CymR is a bacterial helix-turn-helix transcriptional regulator. The site considered here combines parts of its helices with neighboring loops, and the binder, a 74-residue miniprotein, faces it mainly with its second and third helices.

Target sequence: MKLSTKSRYGLRLMLQLAINYSKGTLSLGDISKKEDISEKYLSQLVIPLKARGFIRSIRGSAGGYILGKVPSEITVKDIVEVFEGDLMPLECINNSSSCNRTNFCATRKIWTLLGNKISEVLNSLTLKDLVEMDGKSKEDFLDYMI

Starting binder: GEEERREVQALADKMREMFARPIESHTEEEFDSLLEAVNELLKKYPDNEELSAILKRIFKYDDEWQRVIAALNQ

Co-folded model of the target and the binder:
């Protein structure tokens, strides 16, 4: 399974805000430079995230964006679902008659089980967990530079 | 410049060809491919208003596509 670009970029946006949590605001320009995603793309991702209360905008010369909730209260599943909807749509979406066939319907249970497992994993990870993982990755990278 | 116009036109044509097909015929990969291509051109031409408009149209169409797919799964 492949997460969409919107989901991947949305997670990277949220990670930057989580890293900066309680340290002030980040502009889309700041995030764009850090994540190599165009500001225009980021501005589109912000719309649904803000509507769901995951981020807030701050006005003024020191303006930008901050998380709307504590990083430990936002799961990876929360962010992915903003952009993907249900994580594993049924394989029979494009052909309803195929969904009724014995062999095709029997294998649908595999996709349902897989979807449930993916959902469980993503729901077990928070933005706080991702910040900790990011910190460890940077620490490991510095060890290689020696 | 002329290269910018050609690249933007090629992307607009690609979007137009996709949107001419029935909305329920699309795949996540098709939207992903277009969105990635738009983002790459926006990194190259950040002030291009046609690219910004194309991006907004793809996001809106993707939202509509997701609603259609959800309704079919009811």
């Amino acid at each position: 399974m492949k997460l969409s670009t919107k989901s991947r970029y949305g997670l990277r946006l949220m990670l930057q805000l989580a890293i900066n949590y309680s340290k002030g605001t980040l502009s889309l320009g700041d995030i764009s430079k850090k994540e190599d995603i165009s500001e225009k793309y980021l501005s589109q991702l912000v719309i649904p995230l803000k509507a769901r209360g995951f981020i807030r905008s701050i006005r003024g010369s020191a303006g930008g964006y901050i998380l709307g909730k504590v990083p430990s209260e936002i799961t990876v599943k929360d962010i992915v679902e903003v952009f993907e909807g249900d994580l594993m749509p049924l394989e029979c979406i494009n052909n309803s008659s195929s969904c009724n066939r014995t062999n095709f319907c029997a294998t649908r249970k595999i996709w349902t089980l897989l979807g449930n497992k993916i959902s469980e994993v993503l729901n077990s990870l928070t933005l706080k967990d991702l910040v900790e993982m990011d910190g460890k990755s940077k620490e490991d990278f510095l060890d290689y530079m020696i | 410049g002329e290269e910018e116009r050609r690249e933007v036109q090629a992307l607009a044509d690609k979007m137009r060809e996709m949107f001419a097909r029935p909305i329920e015929s699309h795949t996540e990969e098709e939207f992903d491919s277009l969105l990635e291509a738009v983002n790459e051109l926006l990194k190259k031409y950040p002030d291009n208003e046609e690219l910004s408009a194309i991006l907004k149209r793809i996001f809106k169409y993707d939202d509509e596509w997701q609603r259609v797919i959800a309704a079919l799964n009811q």

Every complex described here is a computer model, and every binding outcome is a prediction from those models rather than a measurement. Each variant is built on the current lead, the best design so far, and compared with it. All changes are in the binder.

## Position 39

What happens when Asn39, in helix 2, becomes Asp?

Asn39Asp is predicted to boost binding, and the variant becomes the current lead. Both side chains hydrogen-bond to the target's Ser38, including its backbone, and lie against its Tyr41. A charged carboxylate may accept those bonds more strongly than an amide, but the contacts themselves are unchanged and do not explain the gain.

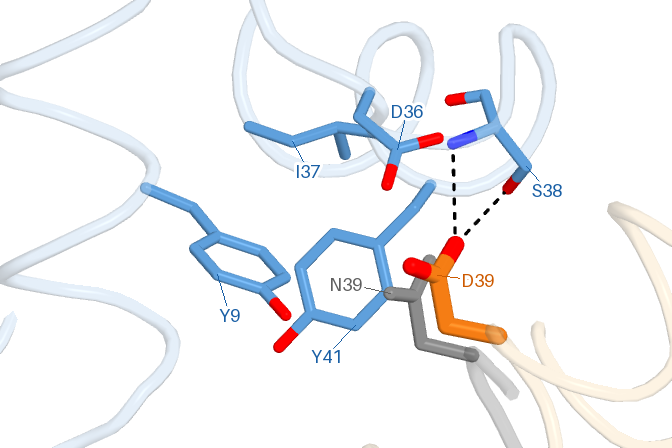
Asn39Asp, with the old side chain in gray, the new one in orange, and target residues including Ser38 and Tyr41 in blue. Throughout, dashed lines are the polar contacts of just the one model drawn; the discussion ignores those that don't recur across predictions.

## Position 42

How does Leu42Lys, also in helix 2, fare?

Predicted affinity falls sharply, and the lead stays. Leu42 rests against the target's Lys40, whose long hydrocarbon stem suits a nonpolar neighbor. With lysine here, the model finds no reliable binding arrangement, plausibly because two positive charges would meet.

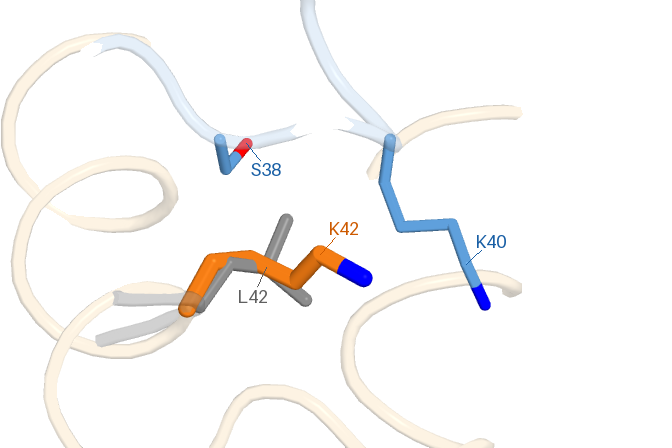
Leu42Lys, overlaid on the earlier pose, with target Ser38 and Lys40.

## Position 28

What does Glu28Tyr do in helix 2?

The variant is far less likely to bind, by the model, and is dropped. Glu28 touches the target's Ser4 and sits near the like charge of its Glu84. Tyrosine removes that repulsion and hydrogen-bonds to both, while binder Asp32 and Asp63 gain contacts too. These apparently favorable contacts leave the loss unexplained.

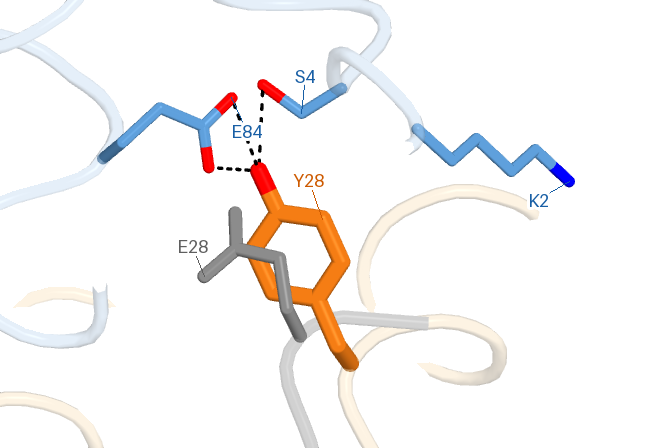
Glu28Tyr beside target Lys2, Ser4 and Glu84.

## Position 32

What follows from Asp32Asn, one turn along helix 2?

Predicted affinity holds about level, so the lead keeps Asp32. Aspartate lies against the target's Ser4 and hydrogen-bonds to the backbone of its Thr5. Asparagine preserves both interactions and engages Thr5 further, while binder Glu29 and Asp63 form salt bridges with target Lys2 and Lys6. The charge at position 32 seems dispensable when a similar polar shape remains.

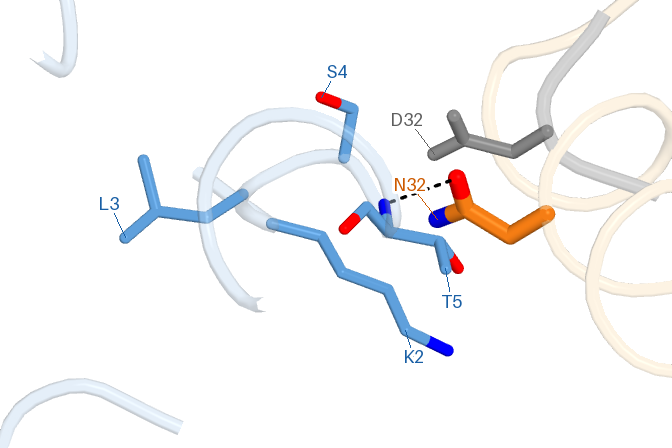
Asp32Asn with target Lys2, Leu3, Ser4 and Thr5.

## Position 62

How does the design respond to Asp62His in helix 3?

Predicted affinity rises, and His62 joins Asp39 in the current lead. Aspartate forms a salt bridge with the target's Lys6, whereas histidine hydrogen-bonds to that lysine and lies against it. The backbone of binder Phe59 also bonds to Lys6, and binder Asp32 gains interactions with target Lys2 and Thr5. This closer fit may be worth more than the lost charge pair.

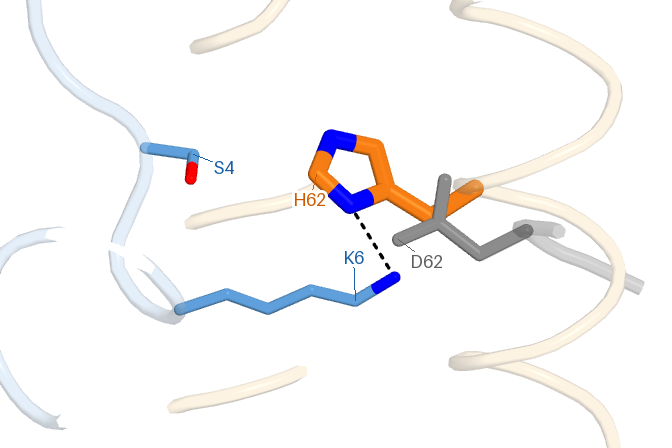
Asp62His next to target Ser4 and Lys6.

## Position 60

What is the effect of Lys60Ala in helix 3?

The variant is about as likely to bind as the lead, by the model, and is not adopted. Neither lysine nor alanine keeps up any contact with the target here, which probably explains why shortening the side chain matters so little.

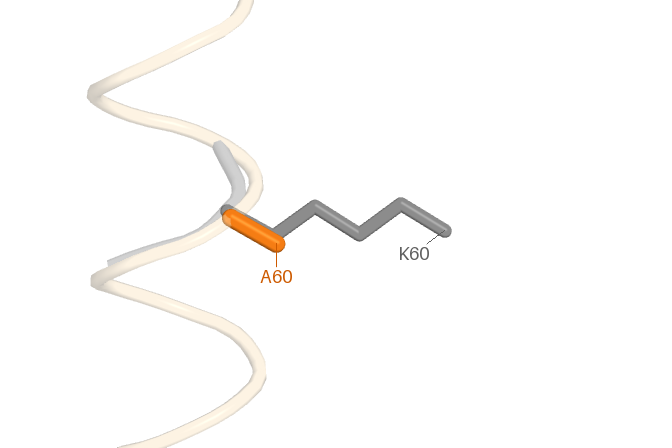
Lys60Ala, with no target residue near enough to be drawn.

## Positions 66 and 67

What do Gln66Ile and Arg67Ala do together in helix 3?

The pair is predicted to leave binding much the same, and the lead stands. Gln66 hydrogen-bonds to the backbone of the target's Phe83; isoleucine cannot, and leans on target Glu84 instead. Position 67 has no lasting target contact in either form. The new nonpolar contact may offset the lost bond, or neither may count for much.

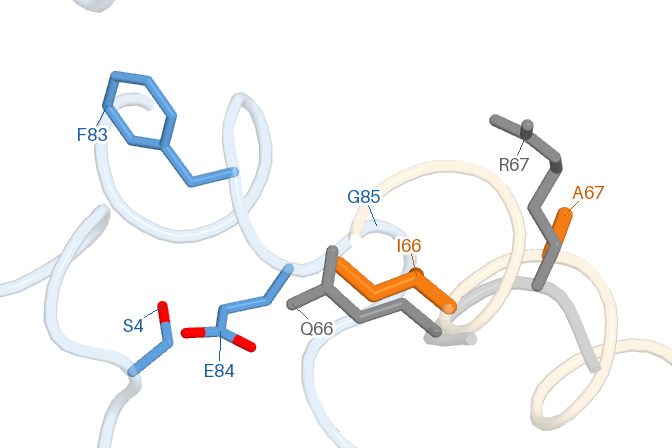
Gln66Ile and Arg67Ala, with target Ser4, Phe83, Glu84 and Gly85.

## Positions 42 and 59

What comes of combining Leu42Tyr in helix 2 with Phe59Tyr in helix 3?

Together they are predicted to diminish binding greatly, and neither is kept. In the lead, Leu42 meets the target's Lys40, and Phe59 nestles among its Lys6, Tyr41, Gln44 and Leu45. The variant has no dependable modeled pose. Extra bulk at 42 or a poorly accommodated hydroxyl at 59 could be responsible, but the two cannot be separated.

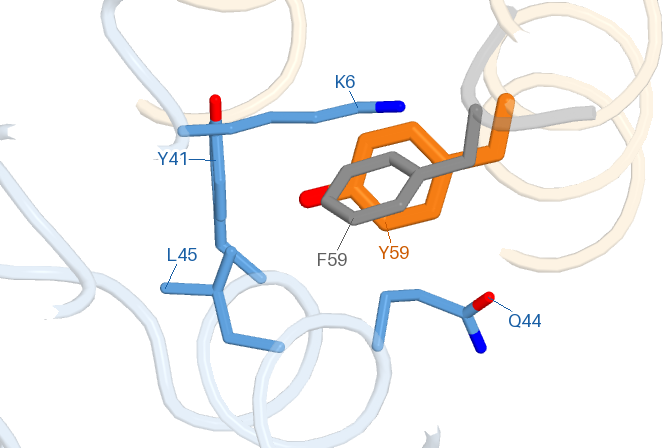
Phe59Tyr among target Lys6, Tyr41, Gln44 and Leu45.

## Position 59

What happens with Phe59Ser on its own?

Predicted affinity falls steeply, so Phe59 stays. Serine only grazes the target's Lys6 and Gln44 and loses the ring's contacts with its Tyr41 and Leu45. Binder Asp32 settles against target Thr5, evidently without compensating. Because this change comes alone, it is good evidence that the large nonpolar ring helps anchor the modeled interface.

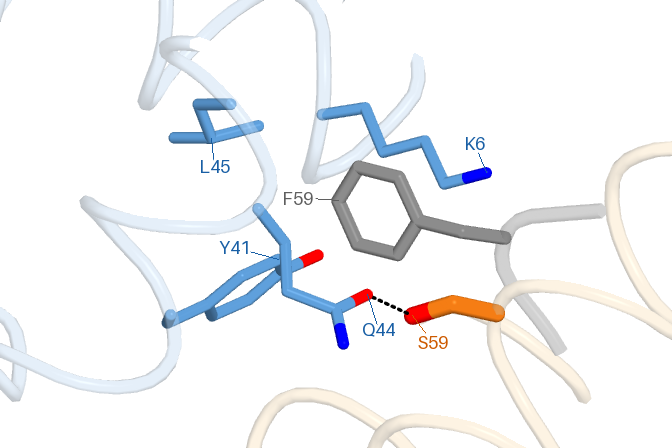
Phe59Ser with target Lys6, Tyr41, Gln44 and Leu45.

## Positions 32 and 59

How does Asp32Ala fare alongside Phe59Tyr?

This variant is much less likely to bind, by the model, and is set aside. In the lead, Asp32 forms salt bridges with the target's Lys2 and Arg8 and hydrogen-bonds to its Thr5, none of which an alanine side chain can do. Tyrosine adds a polar group to the ring that sits by target Tyr41 and Leu45. The model cannot place the variant with confidence. Phe59Tyr is suspect, having appeared in an earlier large loss, but its own effect is not isolated.

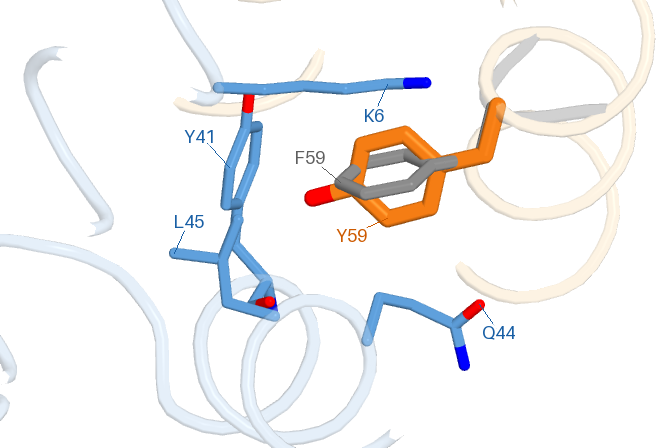
Phe59Tyr, overlaid on the earlier pose, with target Lys6, Tyr41, Gln44 and Leu45.

## Positions 32 and 55

What about Asp32Ala with Leu55Val, in helix 3?

Predicted affinity falls a long way, and the lead is retained. Leu55 lies against the target's Lys40, Tyr41 and Gln44; the shorter, branched valine may not reach them and is less suited to a helix. Alanine again removes the polar group facing target Thr5. No trustworthy pose emerges, and either change or both could be the cause.

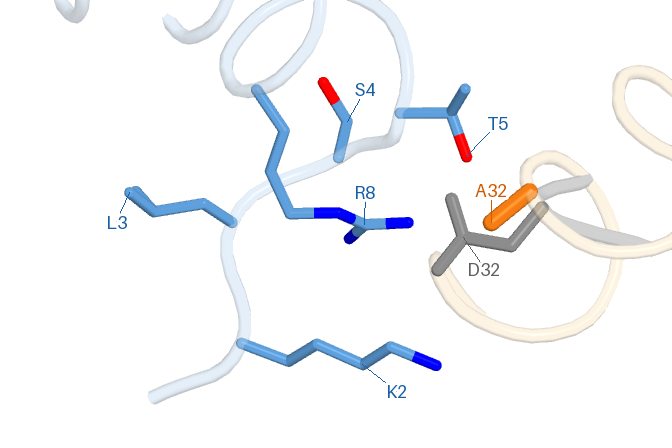
Asp32Ala, overlaid on the earlier pose, with target Lys2, Leu3, Ser4, Thr5 and Arg8.

## Positions 35 and 52

What results from Leu35His in helix 2 and Ser52Asp in helix 3?

The variant is more likely to bind, by the model, and both changes enter the current lead. Histidine keeps leucine's contacts with the target's Lys6 and Tyr41, reaches its Thr5, and adds a hydrogen bond to Tyr41. Ser52 only brushes target Lys40 by this stage, while aspartate rests against it, offering an opposite charge. Meanwhile, the hydrogen bonding to Lys6 passes from binder Phe59 and His62 to Gln66. Both changes look chemically suitable, and neither can be credited alone.

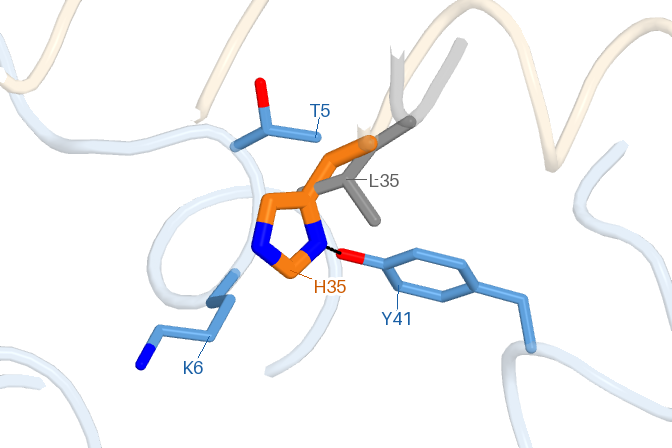
Leu35His with target Thr5, Lys6 and Tyr41.

## Position 43

What does Lys43Arg do in helix 2?

Predicted affinity is essentially unchanged, and Lys43 remains. Both residues form a salt bridge with the target's Asp36, hydrogen-bond to its backbone and touch its Ser38. Arginine also reaches target Ile37, without evident benefit. Either long, positive side chain seems to serve.

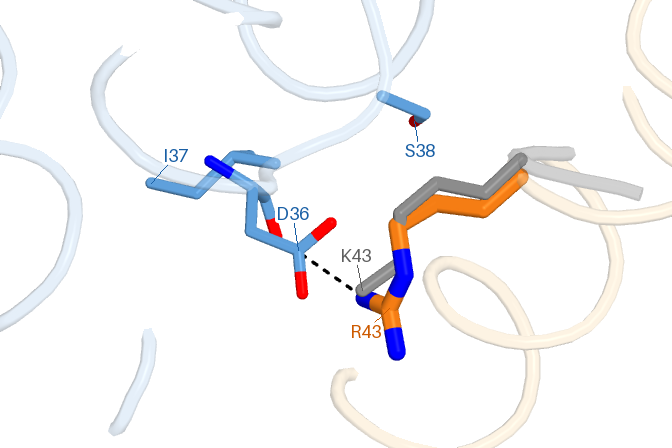
Lys43Arg beside target Asp36, Ile37 and Ser38.

## Positions 55 and 59

How do Leu55Gln and Phe59Gln fare as a pair?

They are predicted to diminish binding severely and are discarded. Leu55 and Phe59 together cover the target's Tyr41 and Gln44, flanked by its Lys40, Lys6 and Leu45. With glutamine at both, the model settles on no convincing complex. Polar amides probably replace this nonpolar surface poorly, in line with Phe59Ser, though the share due to position 55 is unknown.

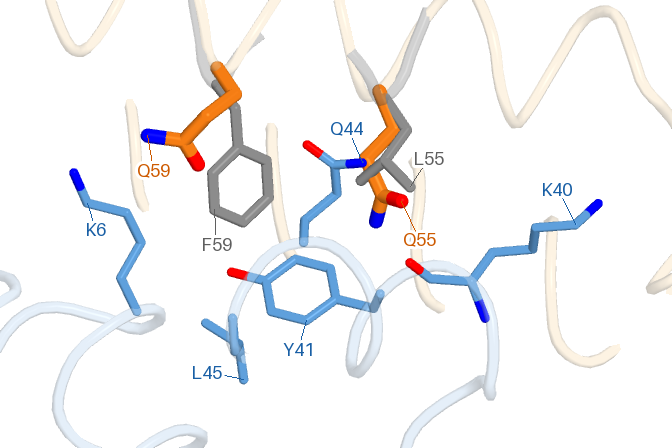
Leu55Gln and Phe59Gln, overlaid on the earlier pose, with target Lys6, Lys40, Tyr41, Gln44 and Leu45.

## Positions 28 and 62

What happens when Glu28Arg accompanies His62Tyr?

The model makes this variant far less likely to bind, so the lead stays. Arginine might be expected to pair with the target's Glu84, but it makes no sustained contact, and tyrosine loses histidine's hold on target Lys6. The binder shifts, and its Glu36, Pro46 and Gln66 lose contacts with target Thr5, Lys40 and Lys6, respectively. That displacement may explain the loss, but it cannot be assigned to one change.

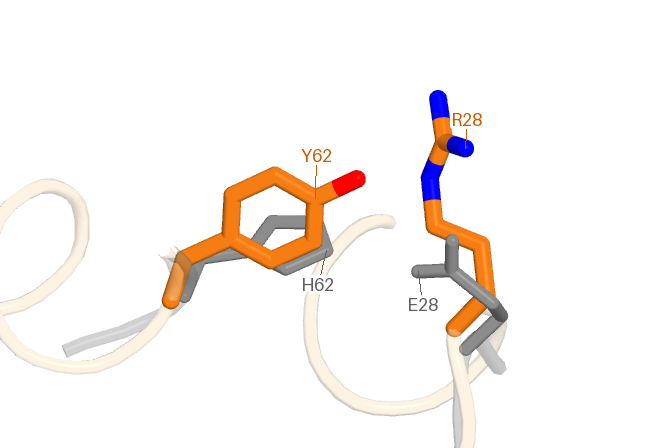
Glu28Arg and His62Tyr, with the old binder overlaid on the new pose and no target residue near enough to be drawn.

## Position 39 again

What does Asp39Asn, restoring the original residue, do in the current lead?

Predicted affinity scarcely moves, and Asp39 is kept. Asparagine retains the hydrogen bonds to the target's Ser38 and the contacts with its Ile37 and Tyr41, and also touches its Tyr9. The earlier advantage of aspartate may therefore depend on the surrounding residues.

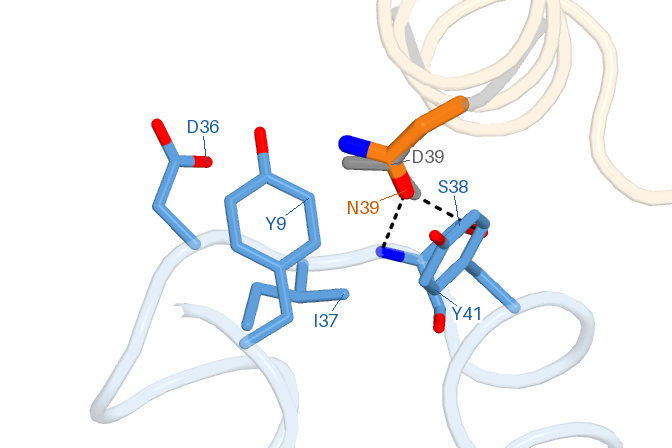
Asp39Asn with target Tyr9, Ile37, Ser38 and Tyr41.

## Position 73

What is the effect of Asn73Phe at the end of helix 3?

The change is predicted neither to boost nor to diminish binding appreciably, and it is not carried forward. Asn73 hydrogen-bonds to the backbone of the target's Asn94, while phenylalanine only skims its Cys92 and Ile93. This peripheral bond appears to contribute little.

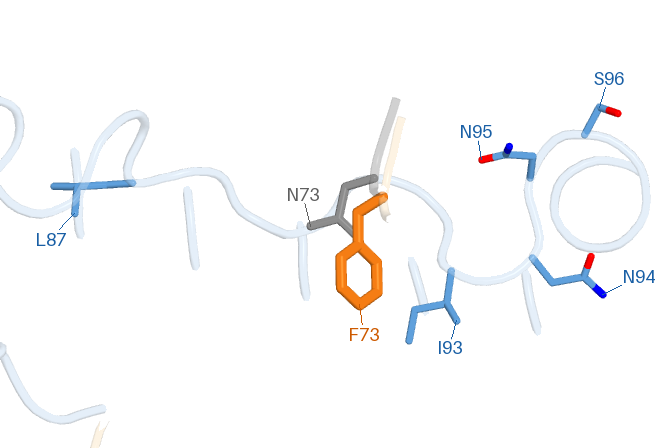
Asn73Phe near target Ile93, Asn94 and Asn95.

## The overall result

The best design carries Leu35His, Asn39Asp, Ser52Asp and Asp62His. Its predicted affinity is far above that of the starting binder, and its interface is modeled with confidence.

Final binder: GEEERREVQALADKMREMFARPIESHTEEEFDSLHEAVDELLKKYPDNEELDAILKRIFKYHDEWQRVIAALNQ

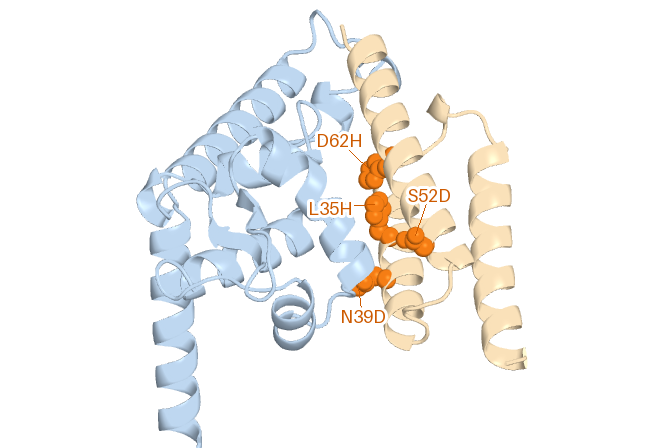
The whole final complex, with the target in pale blue, the binder in pale orange, and side chains that differ from the start as orange spheres.

## What this target wants

The predictions favor a nonpolar center, with binder Phe59, Leu55 and Leu42 covering the target's Tyr41, Gln44, Leu45 and the stems of Lys6 and Lys40. They argue against a small polar residue at 59 or lysine at 42. Tyrosine at 42 or 59, valine at 55 and glutamine at 55 or 59 also look risky, though each is tested only in combination.

Around that center, the predictions favor polar side chains that fit closely: histidine at 62 against target Lys6, and histidine at 35 by target Tyr41 together with aspartate at 52 by target Lys40. Aspartate or asparagine suits 32 and 39, hydrogen-bonding to target Thr5 and Ser38, while both variants with alanine at 32 fare badly. Lysine or arginine at 43 complements target Asp36. Binder Glu36 pairs with target Arg8 but is never varied.

Positions 60, 66, 67 and 73 tolerate the changes tried. Glu28 is best kept despite the nearby target Glu84, since both variants that replace it lose heavily in predicted affinity, even the one that gains hydrogen bonds.